The target is a response regulator receiver domain-containing protein from Haloarculaceae.

Target sequence: MAIEVLVVDEEADVLDITETFLDRQDGLSVTSEMDPERAAERIIDGECDAVVSDLTMPDLNGLELCQRVREAGREVPFFLFTGRDETEIDDSPGKECVTGFVRKGTGTEQYETLAENIRNAVA

Starting nanobody, numbered sequentially along the chain: QVQLVESGGGLVQAGGSLRLSCAASGRTSSEQWMGWFRQAPGKEREFVAVVTVATGEPDYAHSVKGRFTISRDNAKNTVYLQMNSLKPEDTAVYYCAVIELDDGGRLKVYWGQGTQVTVSS

Structure prediction before any mutation:
């Protein structure tokens, strides 16, 4: 059965592109959410098997989203997918919350990396 | 800001060929990829082909692999889509896209106006 992945990013075009390339990966079924507060509700309600979230979101950033999900008792694999370098969050509160980090790039390799990480974490 | 100029669409009989081009101007980033999406009437826009600027590595939708070839002219910042063995189901508006990382690490997506490709049986 396909792994249900929720993609969270405030930018509609980025969600469209991310869905497009993640859906092409074997074994994944992808849906998206632009509102991180709504995403938290969906994750807590068990609507996905894994989360891919942007870091930089103004009202609830990706680390805060992860912390909220963990505080509600959900241990779902949670990946940050951001154009920021991982070292930029090394000292951030909640960094230990996430399952992994994948940097947004300019090719399709990032989506293969995301898919492999998700499969490994869910398996 | 990025400006995209598409050309090469038209009407062609099944089995024929067309070559689309898309010239990008105004960009300053070296981290980008360029490609093509298409939208048939009543359908959602779908991926066709993409090439990574830094590596030249192409990728294709399964439905066009082996028939379409994406390529890039490094000097002109122009991407081409060679479409061979065209089928009626390839009929769509074809949109050029440029995707880049801005200085803040955010992805920015730029779309062309679209060019109509019609494949008659």

All structures and binding effects described here come from computation, and none is an experimental measurement.

## Step 1: I99F, D103E, G104D

In the binder's CDR3, Ile99 rests against target Ile17, Asp103 has no stable contact, and Gly104 grazes target Arg84. Together the mutations are predicted to be neutral, and the starting design remains the parent. Phe99 keeps the Ile17 contact and Asp104 forms a salt bridge with Arg84, but binder Leu107 loses target Lys104, which may offset any gain.

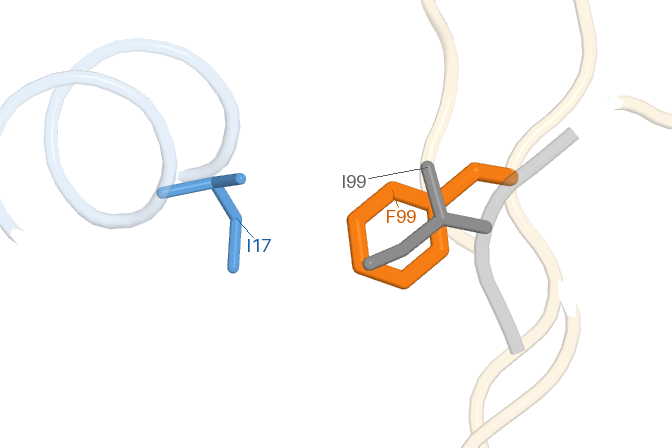
I99F beside target Ile17, with the old side chain in gray, the new one in orange and target residues in blue. Here and below, any dashes link polar atoms that lie close in one sampled model; only those that persist from model to model count as bonds in the text.

## Step 2: V50L, D59E, L101R

In CDR2, Val50 contacts target Phe21 and Asp59 pairs with target Arg24; in CDR3, Leu101 lies against target Lys104. Predicted affinity falls, so the parent stays. Leu50 and Glu59 both reach target Thr108. Arg101 hydrogen-bonds to the backbone of target Gly83 and Lys104, but sits near the like charge of target Arg103. That repulsion may contribute, as may lost contacts with target Val14 and Tyr111 and the loss of binder Gly105's backbone bond to Gly83.

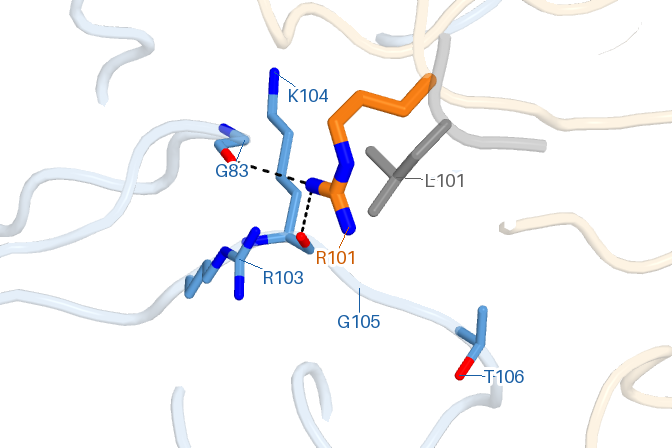
L101R with target Gly83, Arg103 and Lys104 to Thr106.

## Step 3: D103E

Binder Asp103, which has no lasting contact with the target, is lengthened on its own. Predicted affinity is essentially unchanged, and the mutation is not kept. Glu103 also finds no partner, so the length of this acidic side chain seems to matter little.

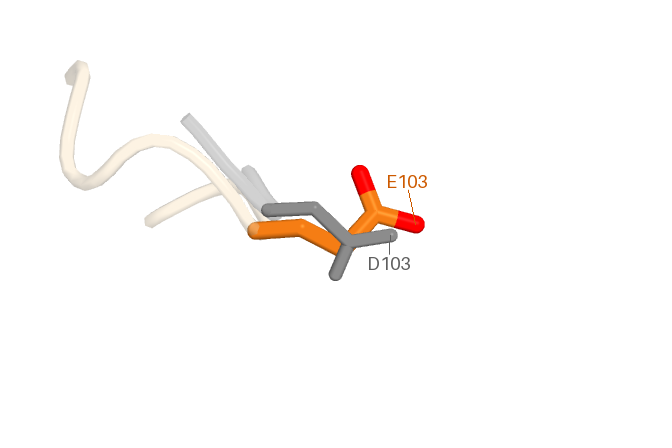
D103E, with no target residue near enough to be drawn.

## Step 4: V109I

Val109 in CDR3 sits against Asp13 on a target helix. The mutation is predicted to be deleterious and is dropped. Ile109 retains Asp13 and also reaches target Val14, an added hydrophobic contact that does not explain the decline.

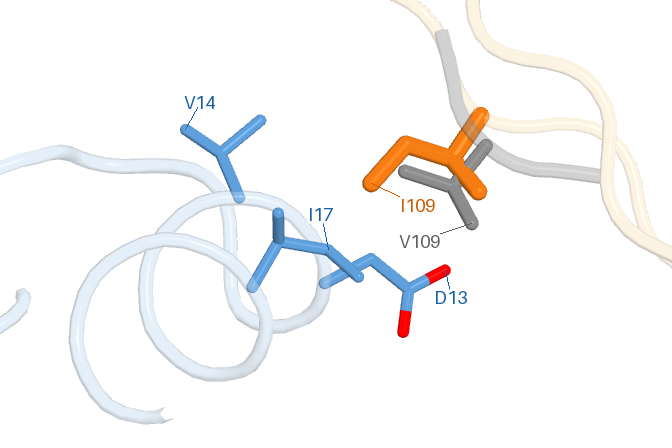
V109I with target Asp13, Val14 and Ile17.

## Step 5: T52K, D59H, G104I

Binder Thr52 contacts target Gly107, Asp59 forms the salt bridge with target Arg24, and Gly104 skims target Arg84. Predicted affinity falls sharply, and the parent is retained. The variant cannot be placed reliably on the target. Removing the acidic partner of Arg24 is a plausible cause, though the bulkier residues at 52 and 104 could also interfere.

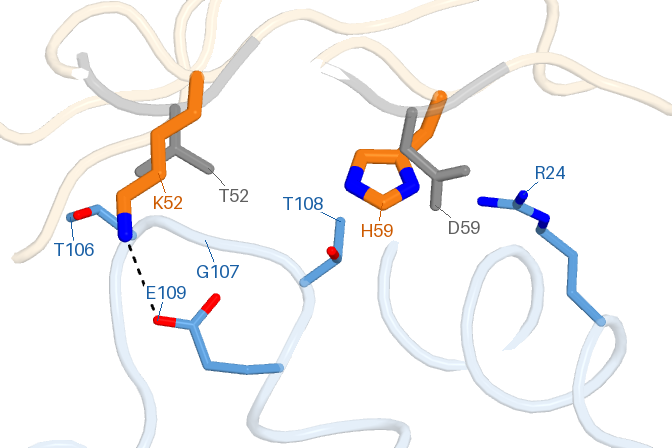
D59H and T52K with target Arg24 and Thr106 to Glu109.

## Step 6: V109R

Binder Val109, against target Asp13, now becomes a long, positively charged residue. This is predicted to be strongly deleterious and is discarded. Although arginine could in principle pair with Asp13, no dependable complex emerges. The site, close to target Val14 and Ile17, probably suits a compact nonpolar side chain better.

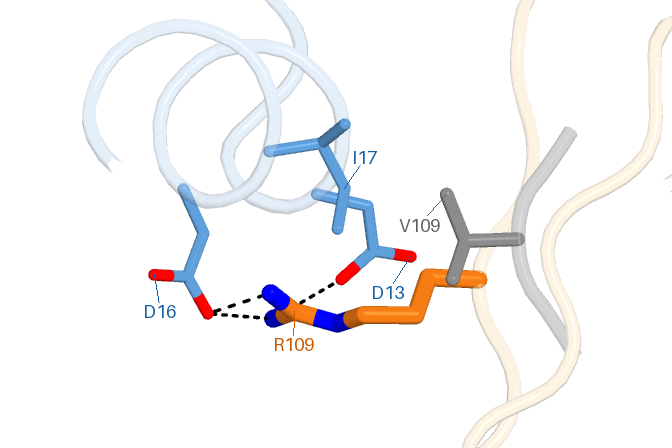
V109R with target Asp13, Asp16 and Ile17.

## Step 7: E31R, I99F, L101I

Glu31 in CDR1 contacts target Thr106, while binder Ile99 and Leu101 lie against target Ile17 and Lys104, respectively. Predicted affinity rises, and this variant becomes the parent. Arg31 only brushes Thr106, Phe99 holds Ile17, and Ile101 covers target Gly105 as well as Lys104. Elsewhere, binder Phe37 gains target Phe21 and Asp59 hydrogen-bonds to target Thr108, while some contacts with target Ile17, Thr20 and Lys104 lapse. Closer loop packing and a charge reversal suited to an acidic target may both help, but no mutation is isolated.

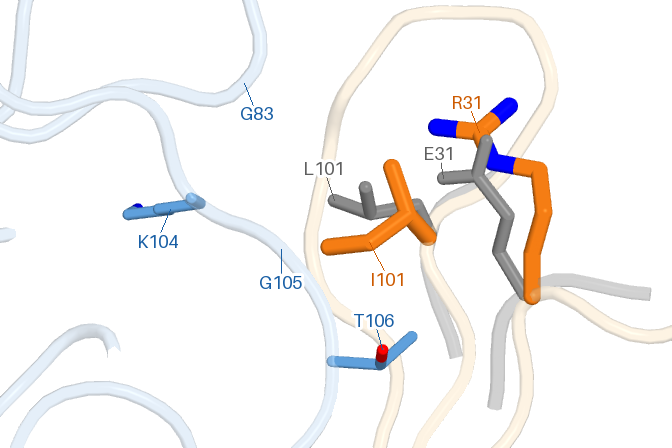
L101I and E31R with target Gly83 and Lys104 to Thr106.

## Step 8: R31K, F99L, L107M

In the new parent, Arg31 lightly touches target Thr106, Phe99 meets target Ile17, and Leu107 meets target Val14. The combination is predicted to be deleterious and is set aside. Met107 adds target Lys104, but Lys31 has no stable contact and Leu99 only just reaches Ile17. Binder Trp33 gains Ile17 while losing target Thr106 and Tyr111, and Phe37 loses target Phe21, suggesting a looser fit around the aromatic residues.

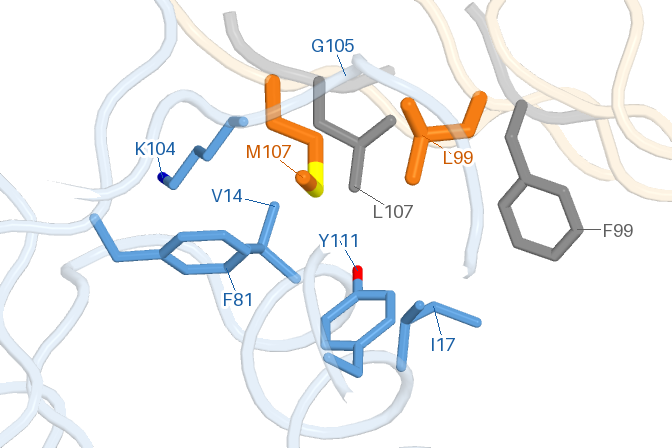
L107M and F99L with target Val14, Ile17, Lys104 and Tyr111.

## Step 9: W33Y, I101F, L107Q

Trp33 in CDR1 spans target Phe21, Thr106, Gly107, Thr108 and Tyr111. Binder Ile101 covers target Lys104 and Gly105, and Leu107 contacts target Val14. A large fall in affinity is predicted, so the parent stands. Tyr33 hydrogen-bonds to target Gln110 and the Gly107 backbone but gives up Phe21 and Tyr111. Phe101 contacts target Gly83 and Lys104, and Gln107 puts a polar group beside Val14. The new hydrogen bonds probably cannot replace the lost aromatic packing.

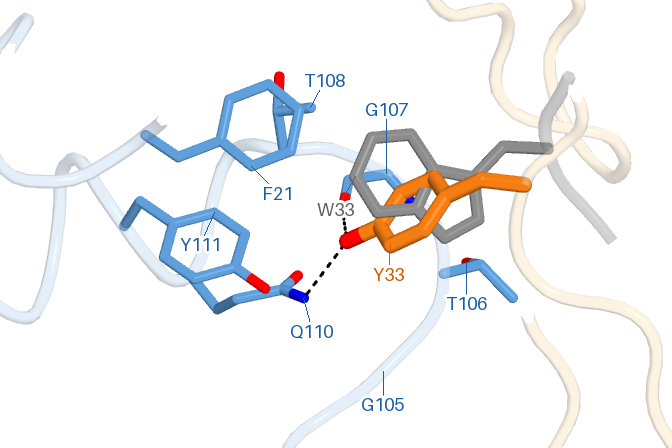
W33Y with target Phe21, Gly105 to Thr108, Gln110 and Tyr111.

## Step 10: D59V, F99L, V109N

Binder Asp59 engages target Arg24 and Thr108, Phe99 rests on target Ile17, and Val109 adjoins target Asp13. Predicted affinity falls steeply, and none of the mutations is kept. No binding arrangement is modelled with confidence. Valine can form neither the salt bridge nor the hydrogen bond of Asp59, a likely cost, although reduced hydrophobic packing at 99 and 109 may share the blame.

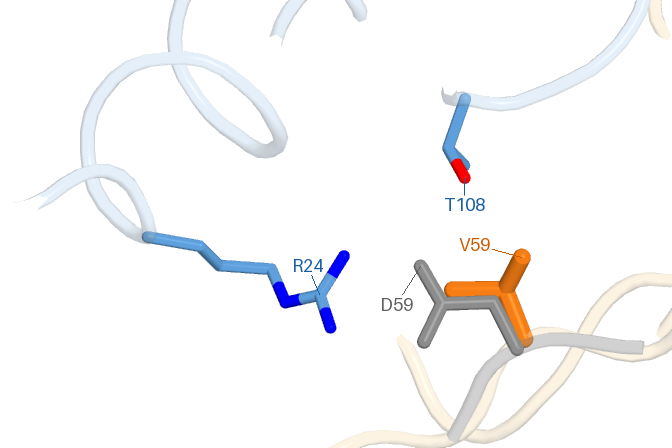
D59V with target Arg24 and Thr108, the variant overlaid on the parent's pose.

## Step 11: W33F, I101L, G104D

Binder Trp33 bridges target Phe21, Tyr111 and the Thr106 to Thr108 segment. Ile101 lies along target Lys104 and Gly105, and Gly104 is at the edge of target Arg84. The set is predicted to be highly deleterious, leaving the parent in place. Phe33 keeps only Phe21 and Gly107, Leu101 loses target Gly105, and Asp104 merely skims target Thr56 and Arg84. As in step 9, a smaller ring at 33 seems unable to cover the same surface, though other mutations again accompany it.

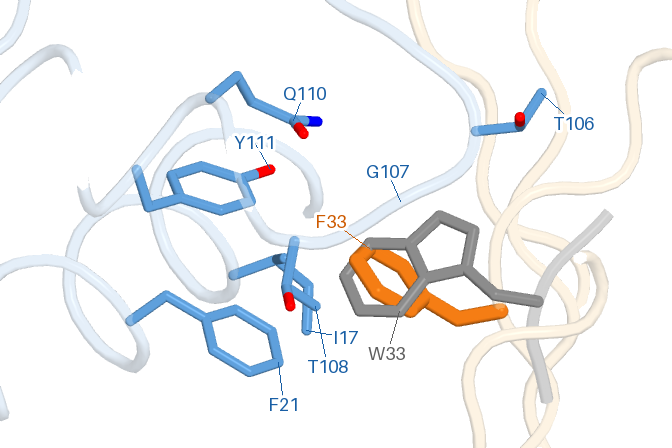
W33F with target Ile17, Phe21, Thr106 to Thr108 and Tyr111.

## Step 12: G104P

Binder Gly104, in marginal contact with target Arg84, is replaced by a rigid residue. The predicted effect is neutral, and the parent is unchanged. Pro104 makes a backbone hydrogen bond to Arg84. This part of CDR3 apparently does not depend on glycine's flexibility.

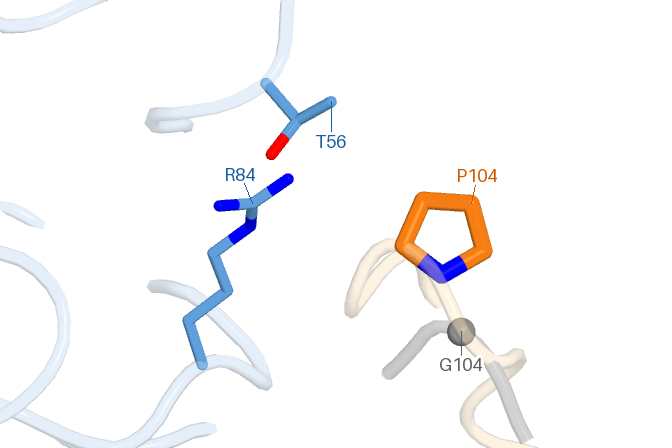
G104P with target Thr56 and Arg84.

## Step 13: T52N, G105H, K108G

Binder Thr52 lightly touches target Thr106 and Gly107, and Lys108 grazes target Glu11. Binder Gly105 makes a backbone-to-backbone hydrogen bond with target Gly83. Predicted affinity falls markedly, and the variant is dropped. Asn52 behaves much like threonine, while Gly108 makes no stable contact. His105 lies against Gly83 and target Arg84 without the backbone bond, and Trp33 loses target Tyr111. A side chain at 105 may obstruct the close approach of the backbones, but removing the lysine could also matter.

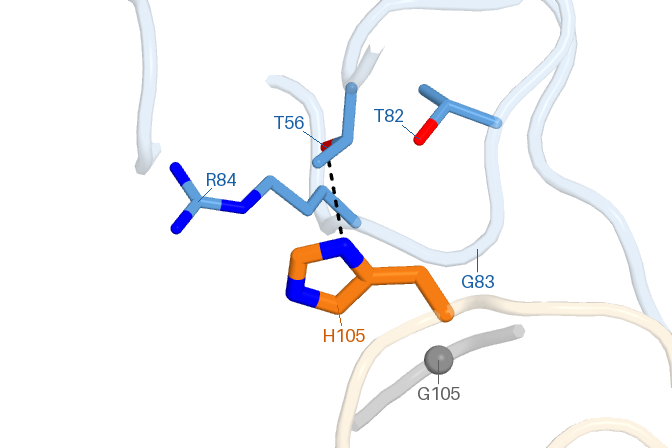
G105H with target Thr56 and Thr82 to Arg84.

## Step 14: G104D

Here aspartate alone replaces binder Gly104, which scarcely reaches target Arg84. Predicted affinity holds level, so the mutation is not adopted. Asp104 makes a backbone hydrogen bond to Arg84 but no salt bridge. Its neutrality suggests that the fall in step 11 owes more to the mutations at 33 and 101.

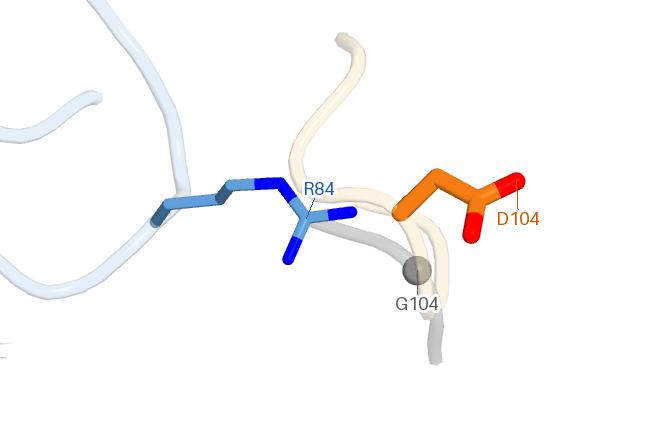
G104D with target Arg84.

## Step 15: Q32R

Gln32 in CDR1 makes only glancing contact with target Thr106. The mutation is predicted to be beneficial and is carried into the parent. Arg32 touches Thr106 just as lightly, so direct contacts do not account for the gain. Longer-range attraction to the acidic target is one possibility.

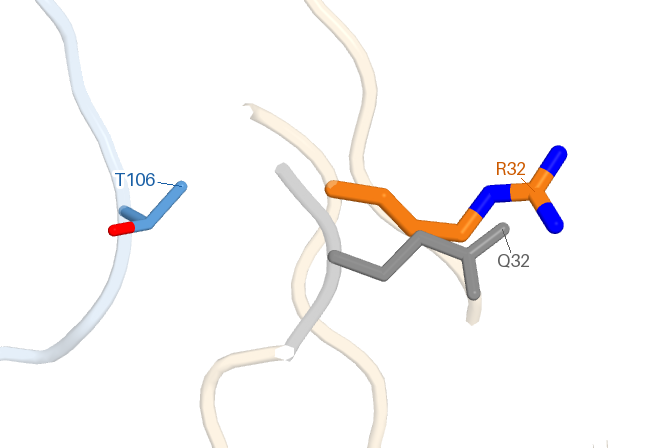
Q32R with target Thr106.

## Step 16: P58T, G104D, V109I

Pro58 in CDR2 has no stable target contact, binder Gly104 skims target Thr56 and Arg84, and Val109 sits against target Asp13. Predicted affinity rises, and all three mutations join the parent. Thr58 still has no partner. Asp104 makes backbone hydrogen bonds to Thr56 and Arg84 and a salt bridge with Arg84, while Ile109 spans target Asp13, Val14 and Ile17. In earlier parents, G104D alone was predicted to be neutral and V109I alone deleterious. The gain may therefore depend on the combination, the changed background or an indirect effect of removing the proline.

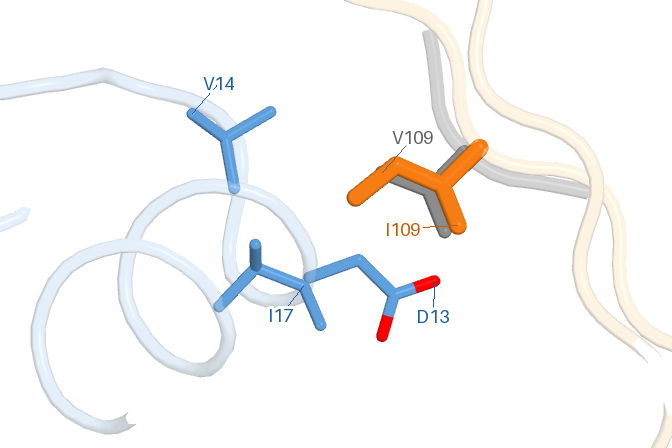
V109I with target Asp13, Val14 and Ile17.

## Step 17: R31F, F99V, L107I

In this parent, Arg31 hydrogen-bonds to the backbone of target Gly83 and Lys104, despite nearby target Arg103. Binder Phe99 contacts target Ile17, and Leu107 contacts target Val14. The mutations are predicted to be severely deleterious and are not kept. The modelled complex is too uncertain to assign contacts. Phenylalanine cannot supply arginine's hydrogen bonds, and the shorter Val99 and branched Ile107 may fit the target helix less well.

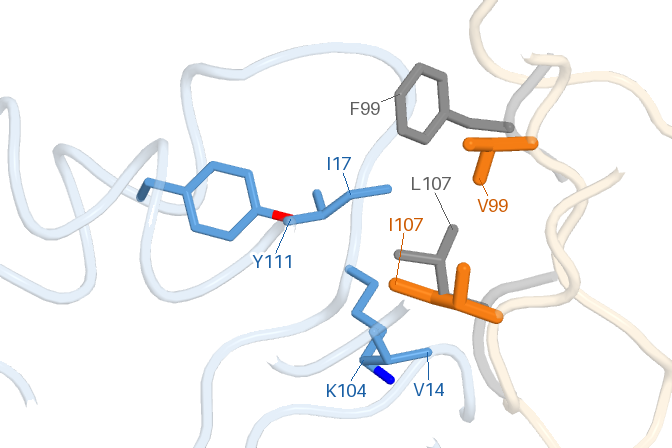
L107I and F99V with target Val14, Ile17, Lys104 and Tyr111.

## What the predictions favor

The best design comes from step 16 and carries E31R, Q32R, P58T, I99F, L101I, G104D and V109I. Its interface is modelled with confidence, and its predicted affinity is far above that of the starting nanobody.

Final sequence: QVQLVESGGGLVQAGGSLRLSCAASGRTSSRRWMGWFRQAPGKEREFVAVVTVATGETDYAHSVKGRFTISRDNAKNTVYLQMNSLKPEDTAVYYCAVFEIDDDGRLKIYWGQGTQVTVSS

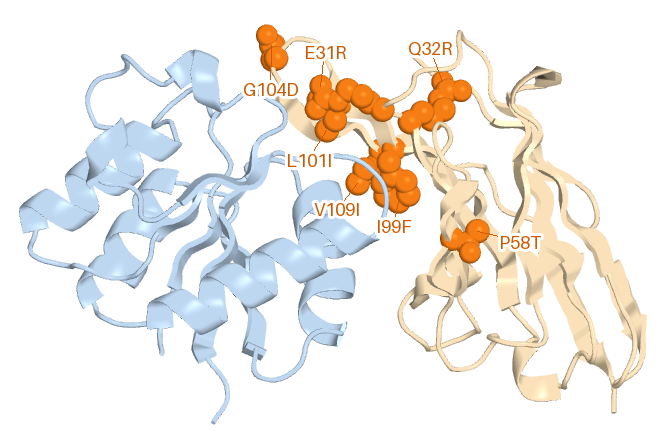
The final complex, with the target in pale blue, the binder in pale orange and side chains that differ from the start as orange spheres.

The predictions favor broad hydrophobic coverage of target Val14, Ile17, Phe21 and Tyr111. Binder Trp33 spans the aromatic pair and the adjoining loop, framework Phe37 and Phe47 meet Phe21, and Phe99, Leu107 and Ile109 cover Ile17 and Val14. Position 109 appears to need a compact nonpolar residue, with the choice between valine and isoleucine depending on context.

Around this patch, the models favor polar partners. Binder Asp59 pairs with target Arg24 and hydrogen-bonds to Thr108, Asp104 pairs with target Arg84, and Lys108 pairs with target Glu11. The target loops at Gly83 and Lys104 take backbone hydrogen bonds from binder Arg31 and Gly105, with nonpolar Ile101 alongside. Arginine is also favored at binder position 32, for reasons the contacts leave open.

The predictions argue against arginine at binder position 109. More tentatively, because these mutations come in groups, they argue against smaller rings at 33, losing the acid at 59, shrinking Phe99, arginine at 101 and bulk at 105. An added contact does not by itself ensure a rise in predicted affinity.